# Antibody Fv variants against a methyltransferase DNA-binding domain protein

The target was the methylated-DNA-[protein]-cysteine S-methyltransferase DNA binding domain-containing protein from the Microgenomates group.

Target sequence: MTNQKLKLFDRVYETVKKIPEGKVMTYGQIAEILGTHDARKVGWAMHGNKDPRIPCHRVVNRKGAVAVNYAFGGGWKEQKMRLLSEGVKFKDEMHVDLKKYLWQIR

Starting Fv: VH: QITLKESGPTLVKPTQTLTLTCTFSGFSLDTGDLGMSWIRQPPGKALEWLASIASDGYGFNNPSLKSRLTVTKDTSKNQVVLTMTNMDPVDTATYYCARFYDDVTRGYYFDIWGQGTLVTVSS VL: DIQMTQSPSSLSTSVGDRVTITCRASQDIFGYLAWYQQKPGKAPKLLIYAASILESGVASRFSGSGSGTDFTFTISSLQPEDVATYFCQQGGDSYLTFGQGTKLEIK

A model of the two together, with the target as the first chain:
């Protein structure tokens, strides 16, 4: 893993830490905040995260979907369970209700 | 029905610029979760990703070929265009356009491919 | 640059046999692996994405597994129409790479 990827990962994690309990952000929002146009790099950082204090479960795609390969071993069901425990509601099996739960930093 | 079709010259000379057009139908690149990529395959060799363009127009190029590649799209014409400068005989390959999901929750993969067009680079 | 090493390079077996192909990534790709089938003279066809998810319309005899750097593609019972080259592709970074392929033939 290159030094540039490690610096980007740290910036992603600092942004994700700001997401309050019961809210979500999208990969695209985080990418925009960090000045990159590549939301996949944000997703790569999420999947590689080994620090449970970073609330990566609060990051979803632009449609509100949880990740198929969510970190920490449980897949999308683990991410969903963590969000449900915070009071985040889903509009269908895998999609958060973004109208209610999307967070905007500012 | 979803279709992708590559068009352009089948023979180019060394140093010339190649322009290929991918014409697609049955879907829109305006949804924000779909993009188009160019991928090539030299005869008998592995596939090589060249470049991608997302629905917002943001492009990604293979770093080993970065300065040679430009990808643009015209969603009003349902077209994505690859331009590749300074062609060389080693660039002889079948060139494909392929649709991808730009969705980090599922990974980056190509669900629909064009039939491909063989481009031969020789003097 | 993430290199994908695929094995075996070719395989000849009988109809009804179980086929196993492996793919190894040079670094962790977090399960962002796809498998493709390519028949002679045709474009690749997506079979599996995210290491184990079967693409819609793909026969259930095809499956994938793995995580980290080691991935496996399986055909549970080889059919005559499965003669093709199969290859993997990592899709987690903006810099995409493909395996070199496994040519599958029937004895």
């Amino acid at each position: 893993m290159t030094n540039q990827k490690l610096k980007l990962f740290d910036r992603v994690y600092e942004t994700v830490k700001k997401i309050p309990e019961g809210k979500v952000m999208t990969y695209g929002q985080i990418a925009e905040i960090l000045g990159t146009h590549d939301a996949r790099k944000v997703g790569w950082a999420m999947h590689g995260n080994k620090d449970p204090r970073i609330p990566c479960h609060r990051v979803v795609n632009r449609k509100g979907a949880v990740a198929v390969n969510y970190a920490f071993g449980g897949g999308w069901k683990e991410q969903k369970m963590r969000l449900l425990s915070e009071g985040v509601k889903f509009k269908d099996e895998m999609h958060v209700d973004l109208k209610k739960y999307l967070w905007q930093i500012r | 029905q979803i279709t992708l079709k590559e068009s352009g010259p089948t023979l180019v000379k060394p140093t010339q610029t190649l322009t290929l057009t991918c014409t697609f139908s049955g879907f829109s690149l305006d949804t924000g979760d779909l993009g188009m990529s160019w991928i090539r395959q030299p005869p008998g060799k592995a596939l090589e990703w060249l470049a991608s363009i997302a629905s917002d127009g943001y492009g990604f190029n293979n770093p080993s070929l970065k300065s040679r590649l430009t990808v643009t799209k015209d969603t009003s014409k349902n077209q994505v265009v690859l331009t590749m400068t300074n062609m060389d005989p080693v660039d002889t390959a079948t060139y494909y356009c392929a649709r991808f999901y730009d969705d980090v929750t599922r990974g980056y993969y190509f669900d629909i491919w064009g039939q491909g067009t063989l481009v031969t680079v020789s003097s | 640059d993430i290199q994908m090493t695929q094995s075996p390079s070719s395989l000849s077996t009988s109809v009804g046999d179980r086929v196993t192909i492996t793919c190894r990534a040079s670094q962790d790709i977090f399960g962002y692996l796809a498998w493709y089938q390519q028949k002679p003279g045709k474009a690749p066809k997506l079979l599996i994405y995210a290491a184990s998810i079967l693409e819609s319309g793909v026969a259930s005899r095809f499956s994938g597994s793995g995580s980290g750097t080691d991935f496996t593609f399986t055909i549970s019972s080889l059919q005559p129409e499965d003669v093709a080259t199969y290859f993997c592709q990592q899709g987690g970074d903006s810099y995409l790479t493909f395996g070199q392929g496994t040519k599958l033939e029937i004895k």

All structures and outcomes here came from computational prediction, not from an assay.

## CDR-L3 and the surrounding loops

The first design modeled H:F60Y/L:S94D, which appeared to enhance binding. (H: and L: mark the binder's heavy and light chains, each numbered sequentially; target residues have no prefix.) L:Ser94 had only grazed the target, whereas L:Asp94 formed a salt bridge with Lys41 and a hydrogen bond to Trp44, plausibly outweighing repulsion from nearby Asp38. H:Tyr60 kept the phenylalanine's packing on Arg40 but not on Asp38. This design became the reference, the running best on which further edits were made.

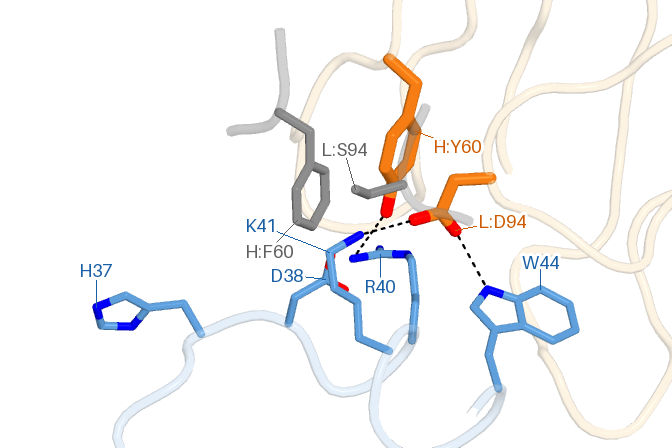
L:S94D and H:F60Y near Asp38, Arg40, Lys41 and Trp44, with old side chains gray, new ones orange and target residues blue. Dashes in these pictures mark polar contacts in a single prediction; the text counts only contacts that most of the models share.

When H:R106I/L:D94S was introduced, the predicted complex was weaker. H:Ile106 packed against Val68, which the arginine had only brushed. L:Ser94 hydrogen-bonded to Asp38 but gave up the bonds to Lys41 and Trp44, a loss the new packing apparently could not offset.

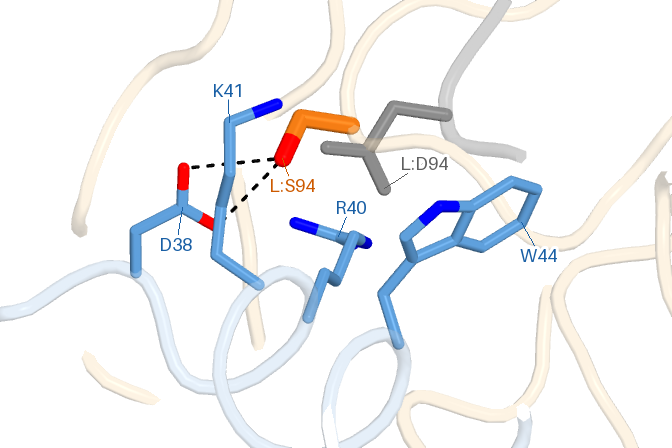
L:D94S beside Asp38, Arg40, Lys41 and Trp44.

For the L:F30G/L:D94S variant, predicted affinity declined. In CDR-L1, the phenyl ring's packing on His47 and Gly48 gave way to a backbone hydrogen bond to His47. The Lys41 salt bridge also disappeared, so either edit could have been responsible.

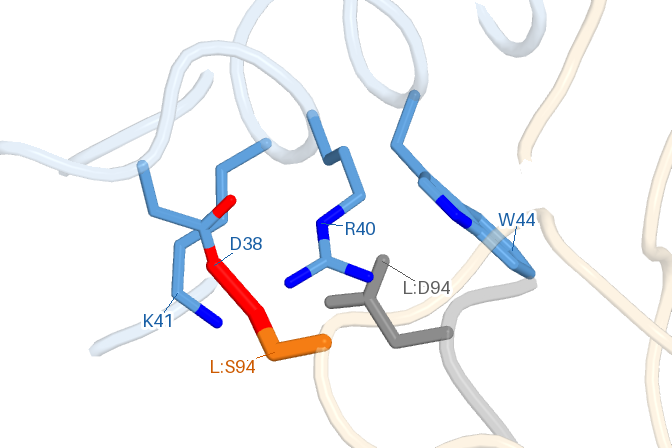
L:D94S with Asp38, Lys41 and Trp44.

Modeling H:D56S/L:D94S suggested impaired binding. Neither residue at H:56, in CDR-H2, made steady contact, while L:Ser94 merely skimmed the target and H:Val104 and H:Tyr108 came off Trp44. Removal of L:Asp94 seemed the likelier cause, and the first design remained the reference.

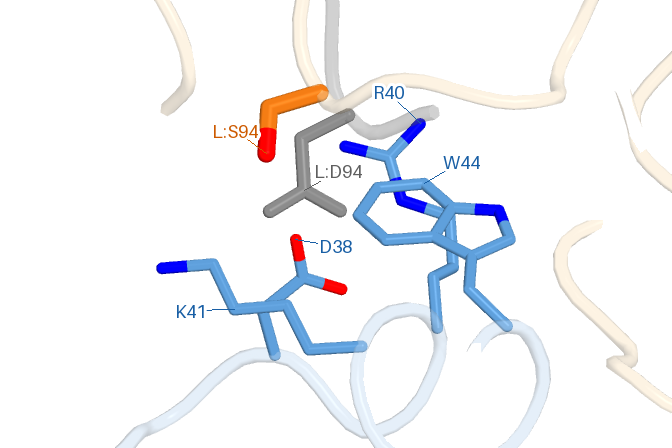
L:D94S near Lys41 and Trp44, with the old binder laid onto the new pose.

## CDR-L1 and the Trp44 helix

With L:G31Q introduced, the predicted complex was far weaker. L:Gly31 had hydrogen-bonded to Asn69 through its backbone, and the variant could not be placed reliably on the target. This lone edit suggested that the position needed glycine's small size or backbone freedom.

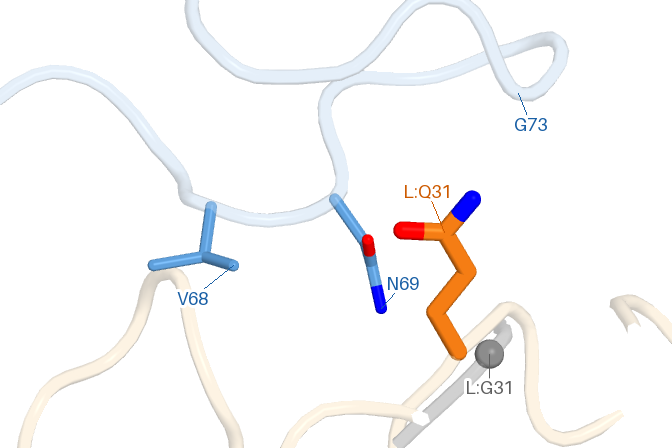
L:G31Q near Val68, Asn69 and Gly73, with the variant laid onto the reference pose.

For H:Y108W/L:Y32R, computed affinity fell sharply. H:Tyr108 in CDR-H3 had rested against Trp44, while L:Tyr32 had packed on Trp44, His47 and Asn69 and hydrogen-bonded to the latter two. No dependable pose emerged. A bulkier ring and a flexible cation may have disrupted this aromatic cluster, but their effects could not be separated.

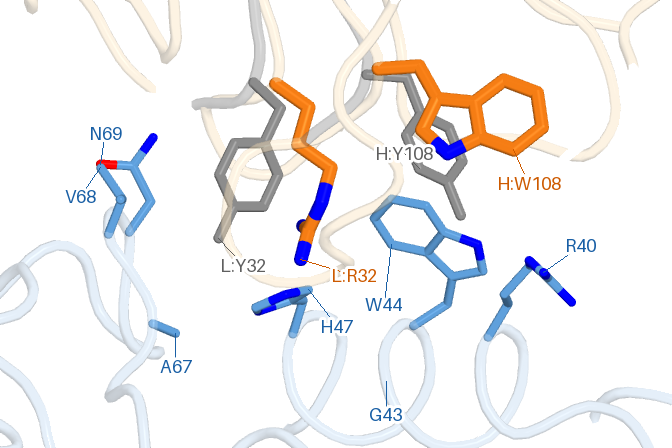
L:Y32R and H:Y108W near Trp44, His47 and Asn69, superposed on the reference pose.

The L:D28Y/L:D93L model appeared to impair binding severely. Position L:28 stayed marginal, trading a faint contact with Lys50 for one with Trp44. In CDR-L3, L:Leu93 lay against Lys41 and Trp44 but forfeited the aspartate's salt bridge to Lys5, and heavy-chain packing on Trp44 was lost. Hydrophobic contact seemed a poor substitute for that charge pair.

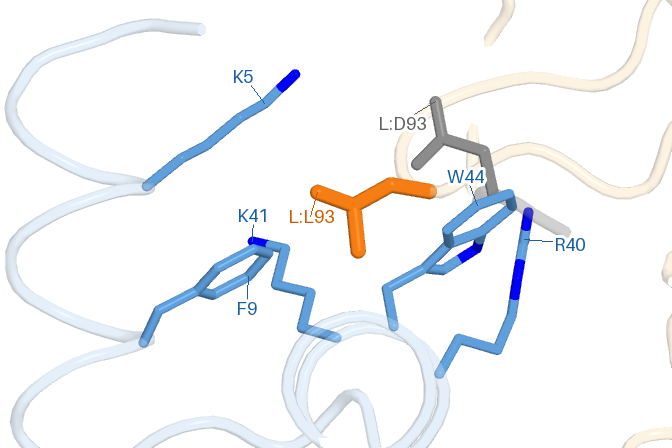
L:D93L near Lys5, Lys41 and Trp44, with the old binder laid onto the new pose.

When L:F30H/L:D94Y was introduced, the modeled complex was weaker. L:His30 kept contact with His47 and hydrogen-bonded to its backbone, but no longer covered Gly48. L:Tyr94 leaned on Lys41 without pairing with its charge, which probably contributed. The reference was unchanged.

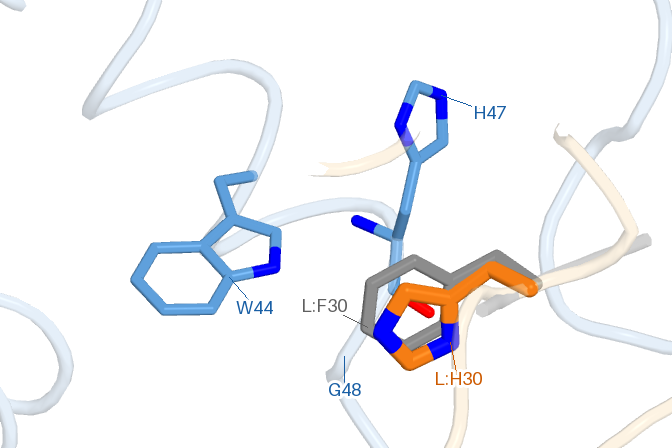
L:F30H beside Trp44, His47 and Gly48.

## The His37 and Val68 loops

For the H:A54D variant, predicted affinity improved. The CDR-H2 alanine had scarcely reached Arg40, whereas aspartate hydrogen-bonded to His37. In CDR-H3, H:Val104 and H:Thr105 gained backbone hydrogen bonds to Asn69, although Arg40 lost its contacts with H:Tyr60 and H:Asp102. The new polar anchor may have settled the Fv into a better position. This design became the reference.

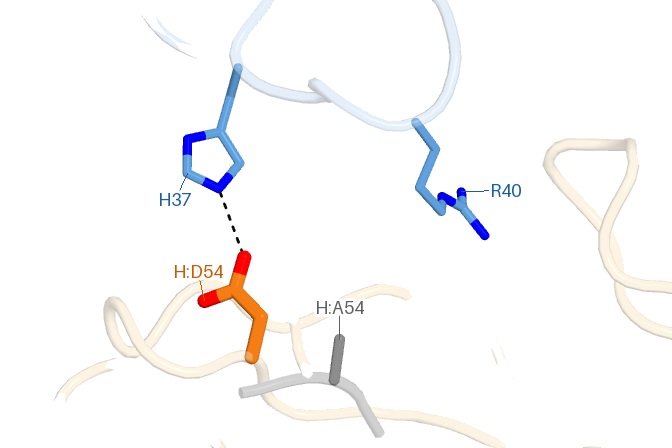
H:A54D with His37 and Arg40.

Modeling H:Y58G/L:Y49V indicated greatly impaired binding. Glycine removed the CDR-H2 ring that had lain against His37, and framework L:Val49 lost the tyrosine's light touch on Val68. CDR-H3 backbone bonds to Asn69 also went, suggesting that one or both tyrosines supported the neighboring loops.

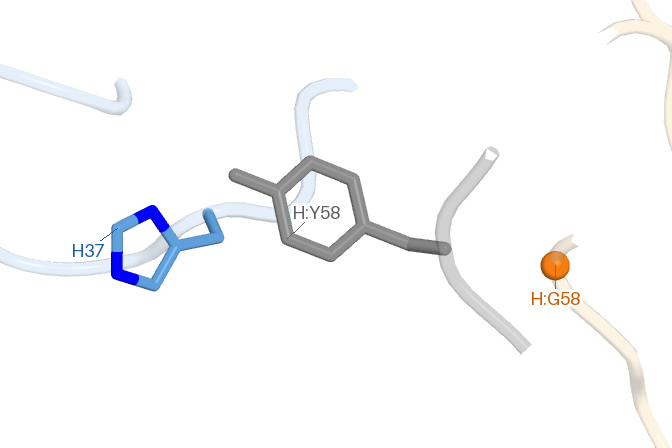
H:Y58G beside His37.

With H:R106Y/L:Y49P introduced, the predicted complex was much weaker. The old residues had only brushed Asn69 and Val68, respectively, and neither replacement made steady contact. H:Thr105 lost a hydrogen bond to Asn69, but the contacts hardly explained so large a drop. Proline may have distorted the framework.

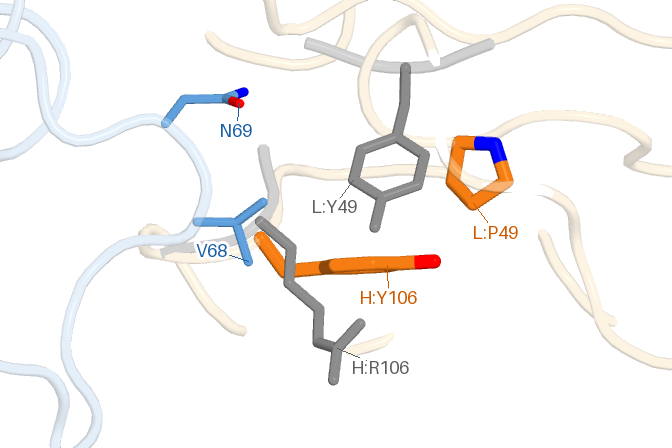
H:R106Y and L:Y49P near Val68 and Asn69.

For H:G107Q/L:I53V, computed affinity declined. H:Gln107 reached Arg40, whereas glycine had grazed Asn69, and the shorter L:Val53 in CDR-L2 lost hold of Val68. CDR-H3 also shed backbone bonds to Val68 and Asn69, perhaps because the added side chain shifted the loop.

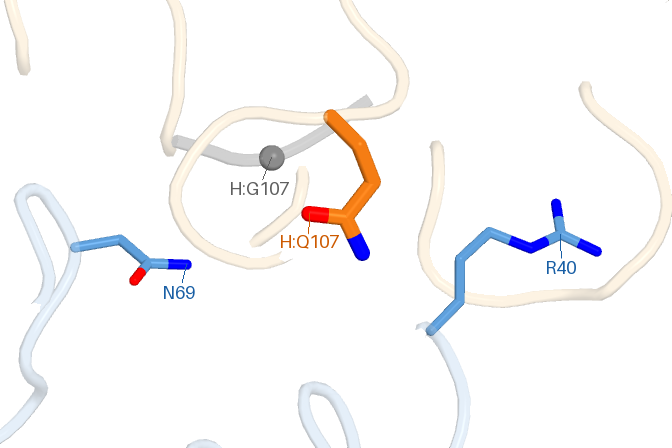
H:G107Q with Arg40 and Asn69.

The H:T105S/L:G91A model appeared to enhance binding. H:Ser105 gave up threonine's packing on Asn61 but stayed against Tyr27 and Ala67, its backbone still paired with Val68 and Asn69. L:Ala91 preserved glycine's backbone bond to Trp44. Next door, H:Arg106 settled onto Val68 and L:Gly92 bonded to Lys5, so small size changes may have seated the loops better. Both edits entered the reference.

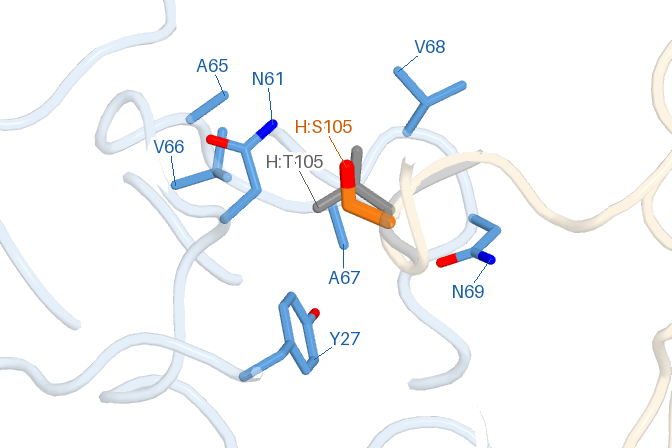
H:T105S among Tyr27, Asn61, Ala67, Val68 and Asn69.

## CDR-H2 and its neighboring loops

When H:Y58F/L:D94L was introduced, the predicted complex was weaker. H:Phe58 kept the ring contact with His37. L:Leu94 packed on Asp38 and Trp44 but could not pair with Lys41, and the salt bridge from L:Asp93 to Lys5 went too. The lost charge pairs were the more plausible cause.

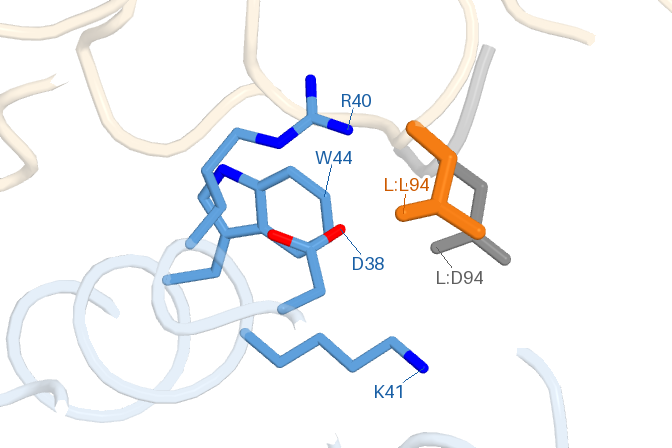
L:D94L beside Asp38, Arg40, Lys41 and Trp44.

For H:Y60W/H:S105F, predicted affinity dropped steeply. H:Tyr60 had sat loosely by His37, Asp38 and Arg40, while H:Ser105 had fitted against Tyr27 and Ala67. The variant had no trustworthy pose. Phenylalanine may have been too large to allow backbone pairing with Val68 and Asn69, though the tryptophan could also have interfered.

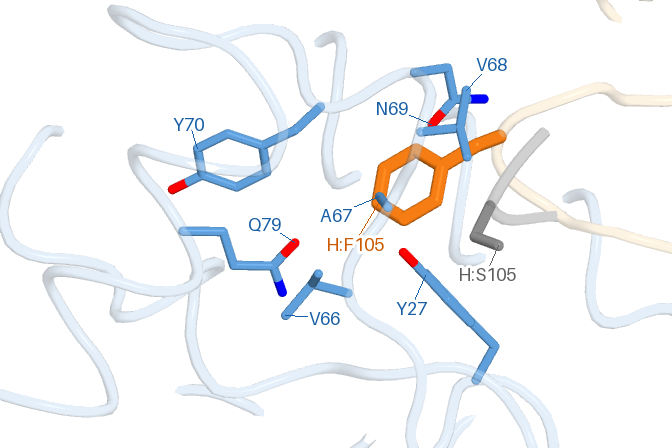
H:S105F near Tyr27, Ala67, Val68 and Asn69, superposed on the reference pose.

Modeling H:G32H/L:I53N left binding apparently about the same. In CDR-H1, histidine retained glycine's hydrogen bond to Arg62, a backbone contact that needed no particular side chain. L:Asn53 loosened the contact with Val68, while H:Asp103 gained packing on Asn61, possibly in compensation. Neither edit was kept.

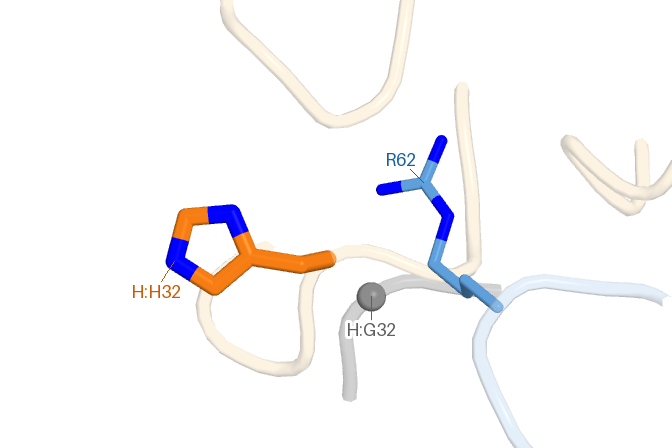
H:G32H beside Arg62.

## The whole interface

The best design carried H:A54D/H:F60Y/H:T105S/L:G91A/L:S94D and was predicted to bind far better than the start.

Final Fv: VH: QITLKESGPTLVKPTQTLTLTCTFSGFSLDTGDLGMSWIRQPPGKALEWLASIDSDGYGYNNPSLKSRLTVTKDTSKNQVVLTMTNMDPVDTATYYCARFYDDVSRGYYFDIWGQGTLVTVSS VL: DIQMTQSPSSLSTSVGDRVTITCRASQDIFGYLAWYQQKPGKAPKLLIYAASILESGVASRFSGSGSGTDFTFTISSLQPEDVATYFCQQAGDDYLTFGQGTKLEIK

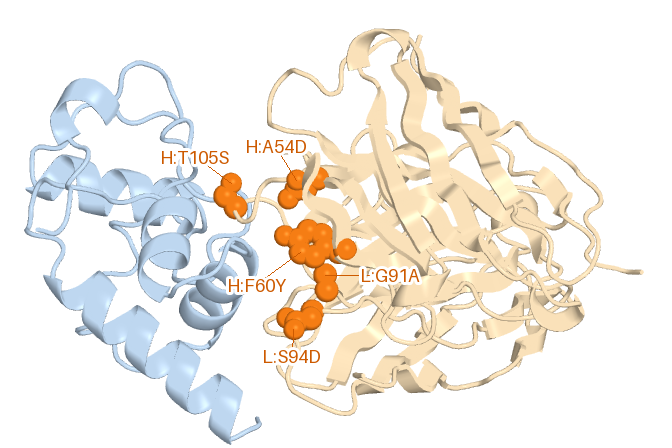
The final complex, with the target pale blue, the binder pale orange and side chains that differ from the start as orange spheres.

The predictions favored acidic residues facing the target's basic and polar groups: L:Asp93 at Lys5, L:Asp94 at Lys41 and H:Asp54 at His37. Only the last was tested alone, but every design that replaced either of the others fared worse. H:Asp33 and H:Asp102, never varied, paired with Lys63 and Arg62 in the final model.

They also favored aromatic rings at L:30 and L:32 against the Trp44 helix, and at H:58 against His37. In CDR-H3, compact H:Val104 and H:Ser105 packed on Tyr27 while their backbones bonded to the Val68–Asn69 loop.

The clearest thing to avoid was glutamine in place of L:Gly31. Paired edits also argued against added bulk at H:105 or H:107, stripping the interface rings, and replacing framework L:Tyr49. Extra hydrophobic contact did not rescue predicted binding in any design that lost a CDR-L3 salt bridge.